# Fitting a minibinder to an HTH arsR-type domain

The surface this binder covers is made of short stretches of helix, with neighbouring strands and loops. It offers cysteines, prolines and aliphatic side chains among polar and charged ones, and it belongs to our target, an HTH arsR-type domain-containing protein.

Target sequence: MEGNSCIRLYADQAQIMACKSKLKAAEKAFASLSAVLSLAGNEVRLKILYLLEEEKELCPCDLSDILGMTIPAISQHLKKLKDGGIVQTQKDGQTVFYSLVKELLPIVKPFFTHINSETFKTEVT

The starting minibinder, with 75 residues: SNNMSPEERRRWFEDAVAIAEEFLEDGLVTPKRKAVMISEVEEFVRKGRTYGPPGDVMASLYMEVLDDPEYAADQ

In silico complex, binder last:
């Protein structure tokens, strides 16, 4: 027993079991949210997601022009976002437009709200 | 597209090939996959299907080449 190195006079077994139960019940939610946050946690991919929310849909050339990045660089990030289920595609002729998966908007939108809030702070002096 | 002159189609194709070379230089595709991308664009041009920016077409082909089981084993 590691009680010698971790003194706990009031270990609450009911609290411990309740916490374990909450984590187990939310296991899939933790996994999926963690995956989304990992993909969105890259500055370029975060900017892509922000632009897609603002403009509804954009093509790779739009993103390349806006972000000042090459088509291969943009494509690599778009591939990761698409494989992760965060963005979806719609083909219009030979052009492919990217947009946010609607179900994920509530997860990412608070980040965009925070970004916009910080922008207002710097403009107000 | 049928609206492009032969000269415009040639320039469009050259831009597409240059982008395929960028994919190879960045290590995002193998020489075999680059060749597939170029072959698809040659078919687009031959059939008059060069409508749209070459960057968007090449980005789409990049996605298709990586997702195709026949070419996935090249990694």
């Amino acid at each position: 027993m590691e009680g010698n190195s971790c003194i706990r006079l009031y270990a609450d077994q009911a609290q411990i079991m309740a916490c374990k139960s909450k984590l187990k019940a939310a296991e899939k939610a933790f996994a999926s949210l963690s995956a989304v946050l990992s993909l969105a946690g890259n500055e370029v991919r975060l900017k892509i997601l922000y632009l897609l929310e603002e403009e509804k849909e954009l093509c790779p050339c739009d993103l390349s022009d806006i972000l000042g990045m090459t088509i291969p660089a943009i494509s690599q990030h778009l591939k990761k976002l698409k494989d992760g289920g965060i963005v979806q595609t719609q083909k219009d002729g030979q052009t492919v437009f990217y947009s946010l998966v609607k179900e994920l908007l509530p997860i990412v939108k608070p980040f965009f709200t925070h970004i916009n809030s910080e922008t207002f702070k710097t403009e107000v002096t | 597209s049928n609206n492009m002159s032969p000269e415009e189609r040639r320039r469009w194709f050259e831009d597409a090939v240059a982008i395929a070379e960028e994919f190879l230089e960045d290590g995002l595709v193998t020489p075999k996959r680059k060749a597939v991308m170029i072959s698809e664009v040659e078919e687009f041009v031959r059939k008059g299907r060069t409508y749209g920016p070459p960057g968007d077409v090449m980005a789409s082909l990049y996605m298709e080449v990586l997702d195709d089981p026949e070419y996935a084993a090249d990694q």

Every structure and outcome here is a computed prediction, with no affinity measurement behind it. Each trial makes one or two swaps in the parent, the best design so far, and is judged against it. Target residues are identified as such; all others are the binder's.

## 1. Glu22Arg

Glu22, in helix 1, rests against target Pro72. What does reversing its charge with Glu22Arg do? The ranking hardly moves, and the parent stays. Arginine rests on the same proline, which suggests that this contact depends on the side chain's carbon stem more than on its tip.

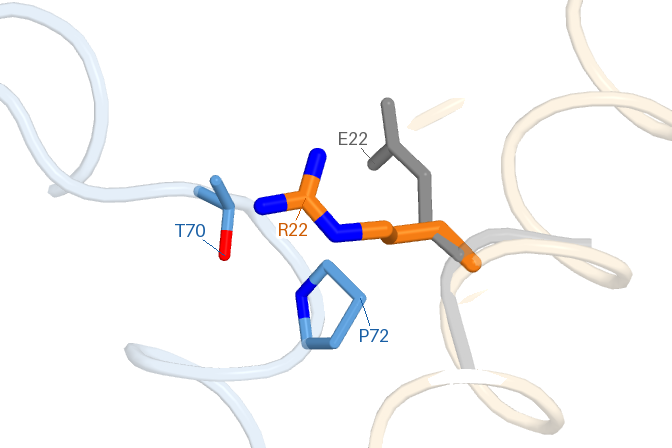
Glu22Arg beside target Thr70 and Pro72, with the old side chain in gray, the new one in orange and the target's residues in blue. Only one of the repeated predictions is pictured each time, with dashes for its possible hydrogen bonds; some don't hold up in repeat predictions, and the text doesn't count them.

## 2. Gly55Tyr

Gly55, in helix 3, grazes target Cys61 and Ile71. How does the large ring of Gly55Tyr fare here? It ranks far worse and is dropped. The binder can no longer be placed with confidence, so its contacts are unknown. Probably the helix passes too close to the target to admit a ring.

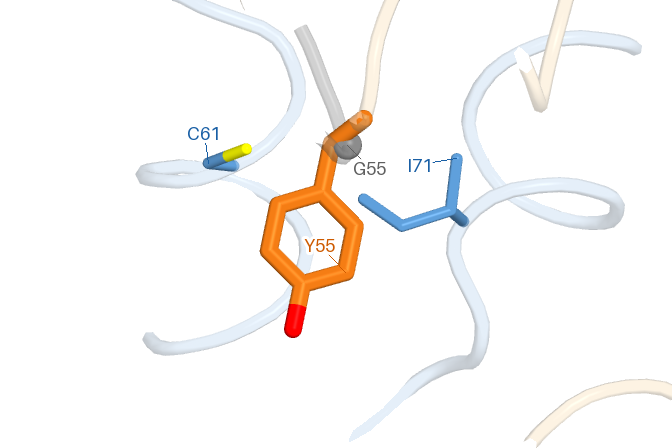
Gly55Tyr with target Cys61 and Ile71.

## 3. Tyr62Ala

Tyr62, also in helix 3, lies against target Ser75. What happens when Tyr62Ala trims it to a methyl group? The variant is predicted to bind worse, so we keep tyrosine. Alanine makes no lasting contact, apparently being too short to span the gap the ring fills.

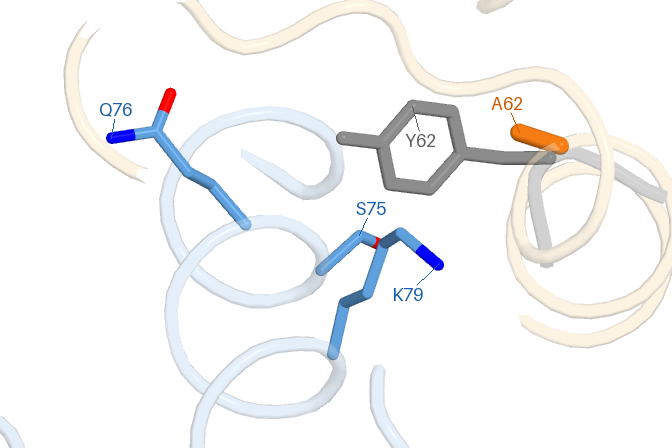
Tyr62Ala with target Ser75, Gln76 and Lys79.

## 4. Asp56Asn

Asp56, in helix 3, touches target Cys59, Cys61 and Thr95, and hydrogen-bonds to the backbone of that Cys61. Does it matter if Asp56Asn removes the charge but keeps the shape? The swap comes out ahead in the prediction and gives us a new parent. The contacts are unchanged and do not explain the gain. One possibility is that a neutral amide is easier than a carboxylate to withdraw from water.

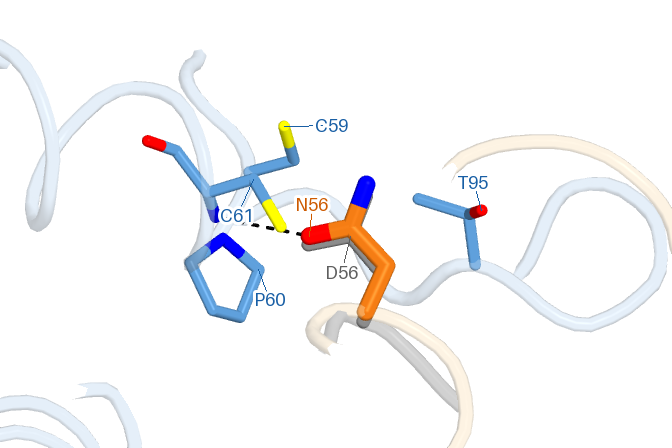
Asp56Asn with target Cys59, Pro60, Cys61 and Thr95.

## 5. Tyr62Arg

Return to Tyr62 and its contact with target Ser75. What should we expect from the long, charged chain of Tyr62Arg? It ranks far worse and is discarded. No reliable bound arrangement emerges. Since alanine also falls short, the position seems to favor a broad, uncharged ring, and positive charge near target Lys79 may add a penalty.

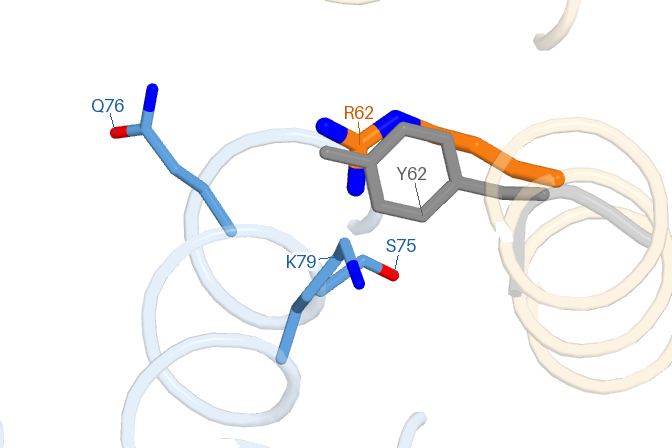
Tyr62Arg laid onto the earlier design's pose, with target Ser75, Gln76 and Lys79.

## 6. Tyr51Asp/Pro53Leu

In the loop before helix 3, Tyr51 leans on target Gln94 and Pro53 on target Cys61. Where does Tyr51Asp/Pro53Leu leave us? About level with the parent, which we retain. Leucine keeps the cysteine contact, while aspartate only brushes the glutamine. Both swaps may be tolerated, or their effects may cancel.

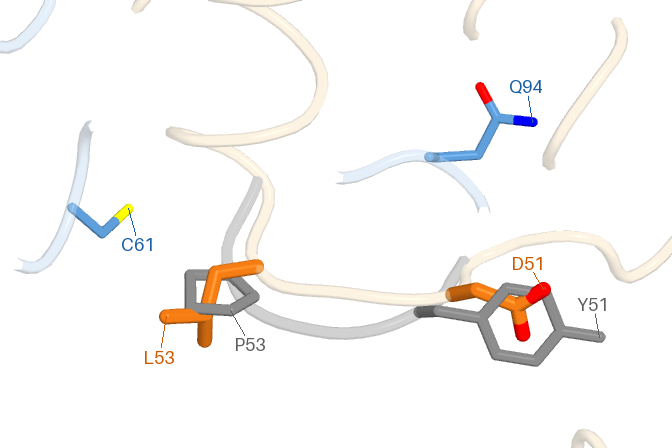
Tyr51Asp/Pro53Leu with target Cys61 and Gln94.

## 7. Pro53Arg

Suppose Pro53, against target Cys61, changes alone. How does Pro53Arg compare? It is expected to enhance affinity, and it joins Asn56 in the parent. Arginine preserves the cysteine contact and adds a salt bridge to target Asp65. The likely advantage is that its stem supplies packing while its positive tip reaches an acid.

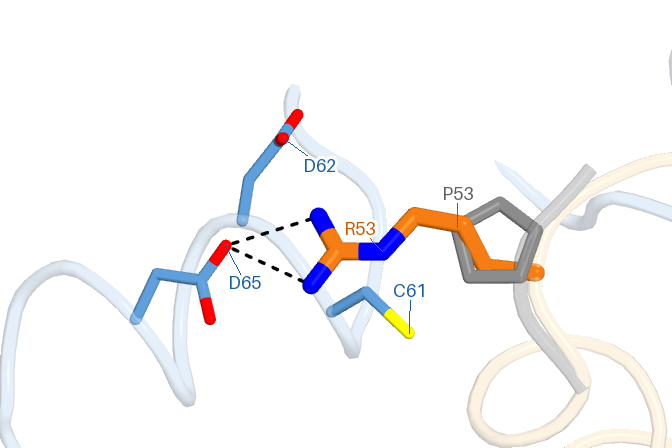
Pro53Arg with target Cys61, Asp62 and Asp65.

## 8. Leu28Val

Leu28, in the loop after helix 1, sits against target Pro72 and Gln76. What follows from Leu28Val, still hydrophobic but a carbon smaller? The variant falls far behind in the prediction, and leucine stays. Valine has no steady hold on the target, and Phe44 also loses its contact with target Gln94. Leucine's reach appears to help seat the binder as a whole.

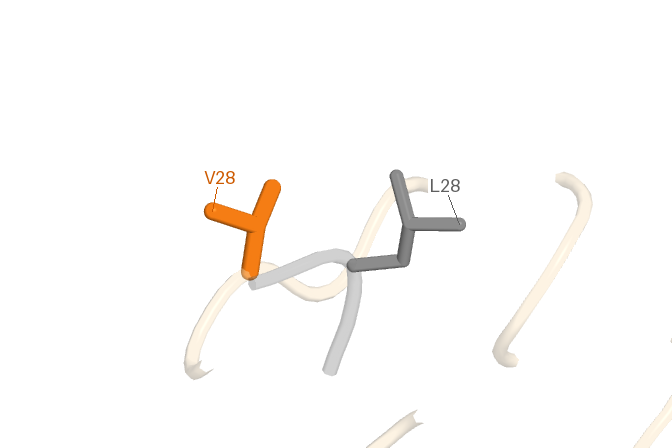
Leu28Val, with the old binder laid onto the new pose and no target residue close enough to draw.

## 9. Ala59Phe

Ala59, in helix 3, meets target Pro60. What does the extra hydrophobic surface of Ala59Phe bring? A worse ranking, so the parent stands. The ring touches target Pro60, Ser75, Leu78, Val96 and Tyr98, but more neighbours need not mean a better fit. It may crowd a space that suits a methyl group.

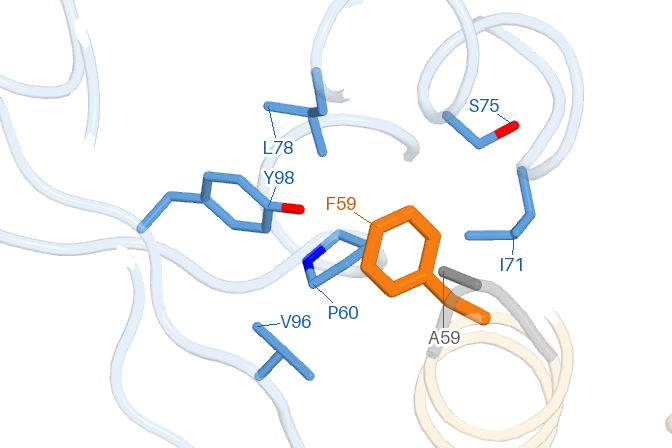
Ala59Phe among target Pro60, Ile71, Ser75, Leu78, Val96 and Tyr98.

## 10. Asp26Val

Asp26, in helix 1, makes glancing contact with target Thr70 and Pro72. Does turning it hydrophobic with Asp26Val change the prediction? Scarcely, and the swap is not kept. Valine just skims the proline, so this position probably lies at the rim of the interface.

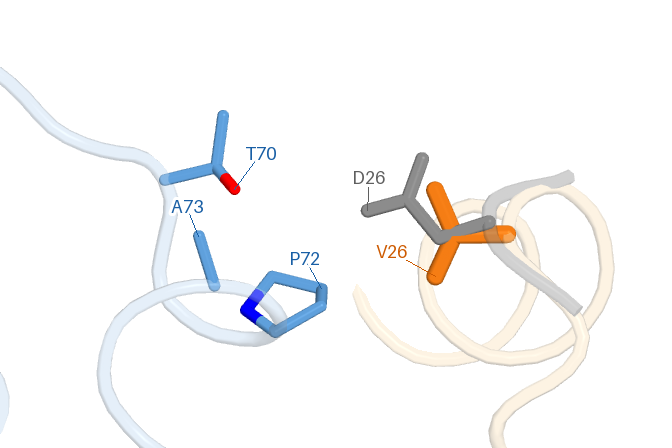
Asp26Val with target Thr70, Pro72 and Ala73.

## 11. Arg49Ile

The loop residue Arg49 hydrogen-bonds through its backbone to target Gln94. What is the effect of Arg49Ile? The two designs rank about equally, and arginine remains. Isoleucine makes the same bond, which plausibly explains the tie: the swap leaves the bonding atoms in place.

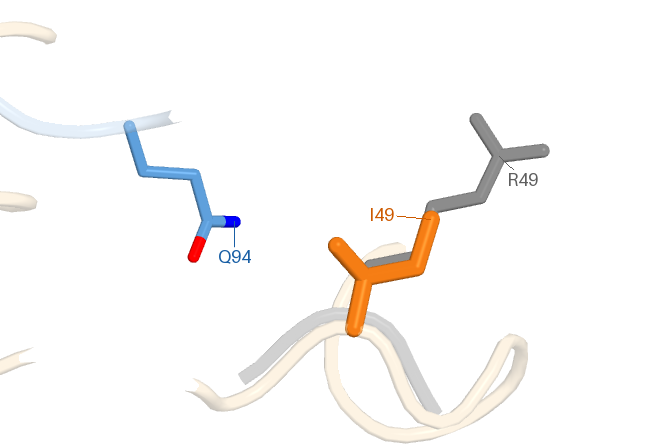
Arg49Ile with target Gln94.

## 12. Arg53Gly

Arg53 lies along target Cys61 and pairs with target Asp65. What if Arg53Gly trades its side chain for a more flexible loop? Predicted binding is far worse, and we keep arginine. Glycine holds neither partner. Proline and leucine at least touch the cysteine, so lost packing and a looser loop may compound the missing salt bridge.

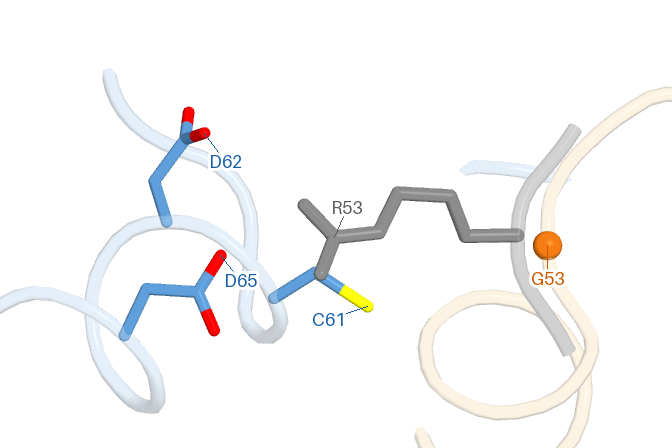
Arg53Gly with target Cys61, Asp62 and Asp65.

## 13. Asp26Glu

Asp26 only just reaches target Thr70 and Pro72. How does the design respond when Asp26Glu lengthens it by a carbon? It ranks much as before, leaving the parent in place. Glutamate hydrogen-bonds to the threonine and settles against the proline. At an exposed rim, such a bond may merely replace one with water.

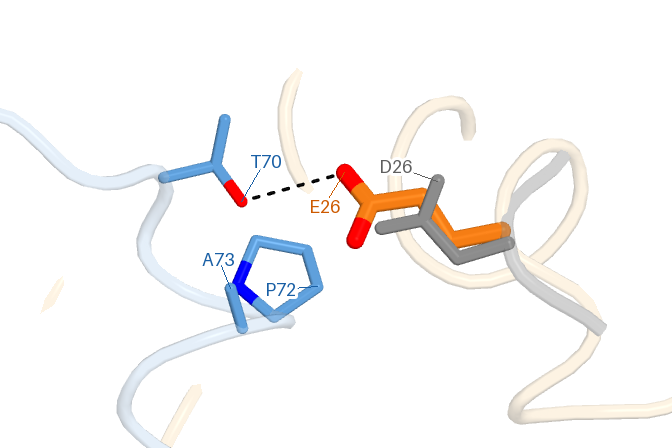
Asp26Glu with target Thr70, Pro72 and Ala73.

## 14. Phe23Tyr/Ser60Arg

Phe23, in helix 1, nestles against target Ile71, Pro72 and Ser75, while Ser60, in helix 3, grazes target Lys91 and Val96. What comes of Phe23Tyr/Ser60Arg? The pair is expected to reduce affinity sharply and is set aside.

The binder shifts. Tyr23 has no stable contact, and Arg60 touches and hydrogen-bonds to target Thr95. Glu22 leaves target Pro72, and Phe44 leaves target Gln94. The added hydroxyl may suit the nonpolar patch poorly, or arginine may be repelled by target Lys91; this trial cannot separate the two.

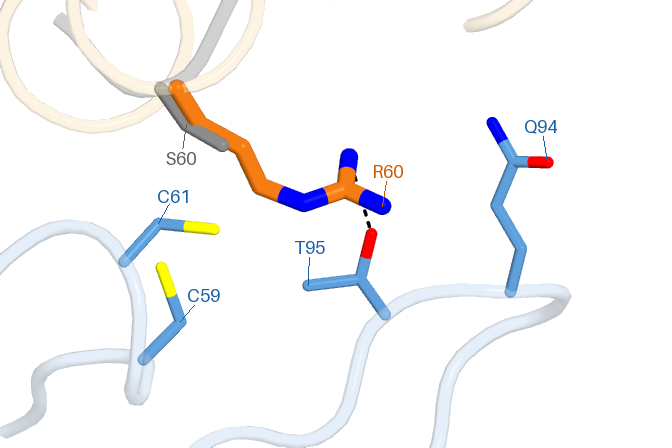
Ser60Arg, with the old binder laid onto the new pose, near target Cys59, Cys61, Gln94 and Thr95.

## 15. Ala59Ile

Consider Ala59 again, on target Pro60. How does a branched aliphatic chain, Ala59Ile, perform? It comes out behind in the prediction, and alanine stays. Isoleucine contacts target Pro60, Ile71 and Ser75, but Phe44 parts from target Gln94 and Glu64 loses its salt bridge to target Lys91. Together with the phenylalanine result, this suggests that bulk here disturbs the wider fit.

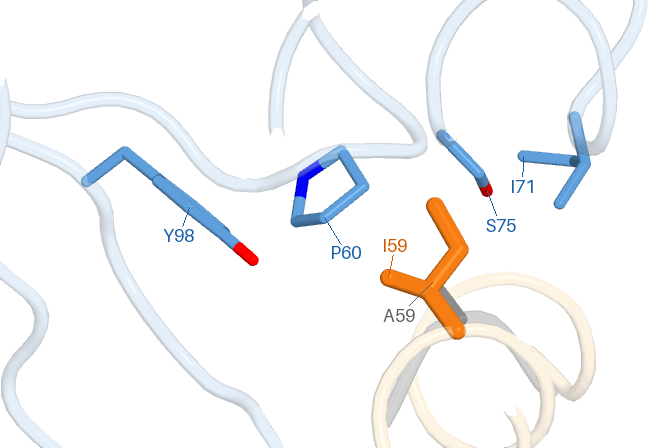
Ala59Ile with target Pro60, Ile71, Ser75 and Tyr98.

## 16. Ile19Tyr/Glu64Asp

Ile19, in helix 1, touches target Ile71, and Glu64, in helix 3, forms a salt bridge with target Lys91. What if Ile19Tyr/Glu64Asp enlarges one and shortens the other? The variant ranks worse and is not carried forward. Both interactions survive, so the contacts offer no explanation, and neither swap can be singled out.

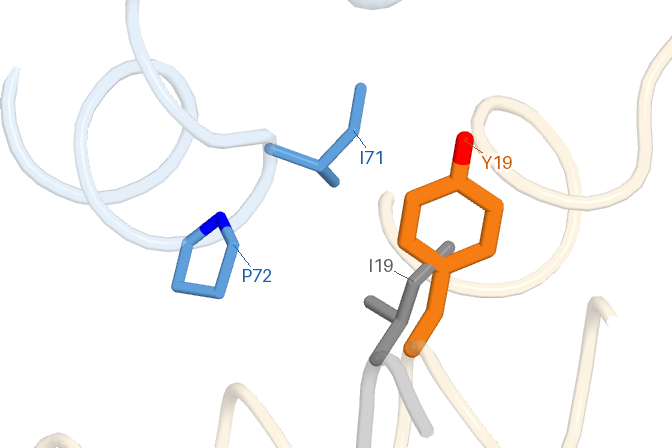
Ile19Tyr with target Ile71 and Pro72.

## 17. Ser60Glu/Met63Ile

Along helix 3, Ser60 brushes target Lys91 and Val96, and Met63 lies against target Lys79 and Lys82. Where does Ser60Glu/Met63Ile land? It is predicted to bind better and becomes the parent.

Glu60 forms a salt bridge with target Lys91 and rests on target Val96, while Ile63 fits against target Ser75, Leu78 and Lys79. Glu64 moves its salt bridge from target Lys91 to target Lys82. Meanwhile Asn56 loses touch with target Thr95, and Leu66 with target Lys79. Better charge pairing, snugger hydrophobic packing or both could account for the gain.

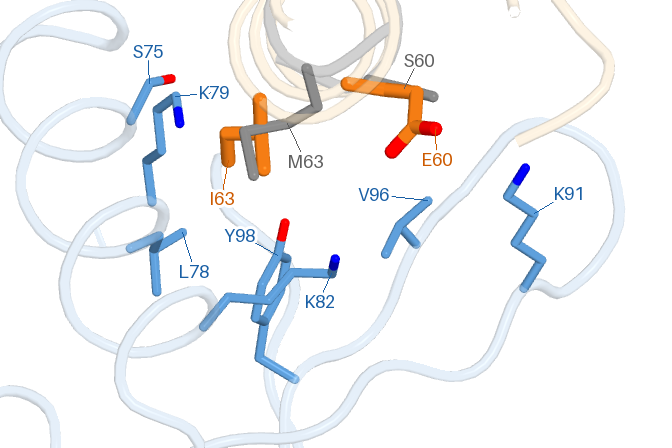
Ser60Glu/Met63Ile with target Ser75, Leu78, Lys79, Lys82, Lys91, Val96 and Tyr98.

## 18. Arg10Gln/Ser39Ala

Neither Arg10 in helix 1 nor Ser39 in helix 2 has a steady partner on the target. Does Arg10Gln/Ser39Ala register? The ranking is essentially unchanged, and the parent is kept. The new residues find no partners either, presumably because both lie outside the interface.

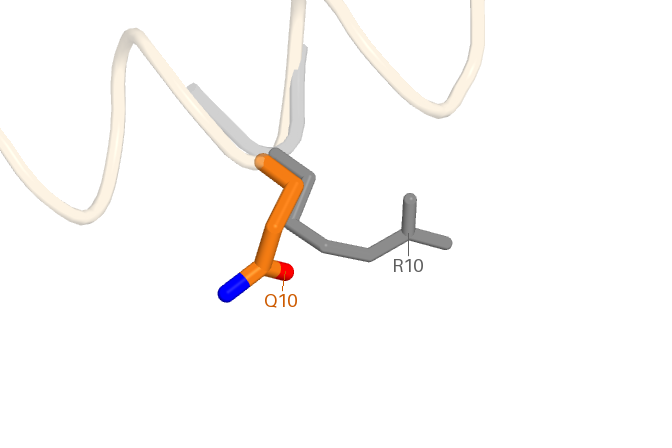
Arg10Gln, with no target residue near enough to draw.

## 19. Arg49Leu

In the present parent, the loop residue Arg49 only grazes target Gln94. What does Arg49Leu do? It comes out about even and is not adopted. Leucine makes no lasting contact, and the salt bridge from Glu60 to target Lys91 disappears. That loss carries no evident cost, a reason for caution about crediting the bridge alone in trial 17.

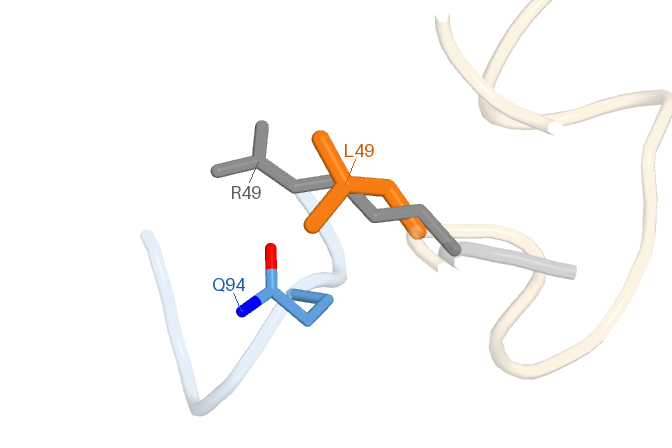
Arg49Leu with target Gln94.

## What does this target want from a binder?

The best design is the one from trial 17. It carries Pro53Arg/Asp56Asn/Ser60Glu/Met63Ile, ranks far better than the start, and has a confidently predicted interface.

Its sequence: SNNMSPEERRRWFEDAVAIAEEFLEDGLVTPKRKAVMISEVEEFVRKGRTYGRPGNVMAELYIEVLDDPEYAADQ

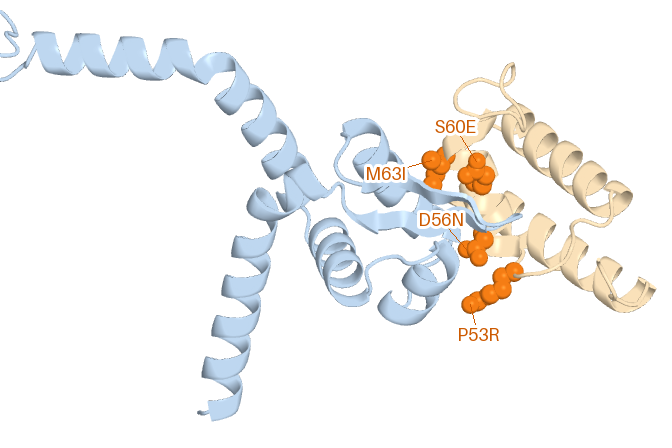
The whole final complex, with the target in pale blue, the binder in pale orange and the side chains that differ from the start as orange spheres.

Around target Ile71, Pro72, Ser75 and Gln76, the predictions favor largely nonpolar side chains with enough reach. Leu28 and the aromatic Tyr62 have the clearest support, while the case for Ile19 and Phe23 rests on their contacts and on paired swaps.

Near target Cys61, they favor neutral Asn56, bonded to the target's backbone, and Arg53, which combines packing with a salt bridge to target Asp65. Close by, they favor keeping Gly55 and Ala59 small. Farther along helix 3, acidic Glu60 and hydrophobic Ile63 are favored as a pair. In that arrangement Glu60, Glu64 and Asp67 meet target Lys91, Lys82 and Lys79, respectively.

The swaps tried at binder positions 10, 22, 26, 39 and 49 make little difference. What the predictions advise against is adding bulk at 55 or 59, shortening Leu28, stripping the side chain from 53, or replacing the ring at 62 with something small or positive. For this surface, they favor side chains sized to the available space over those that simply touch more of the target.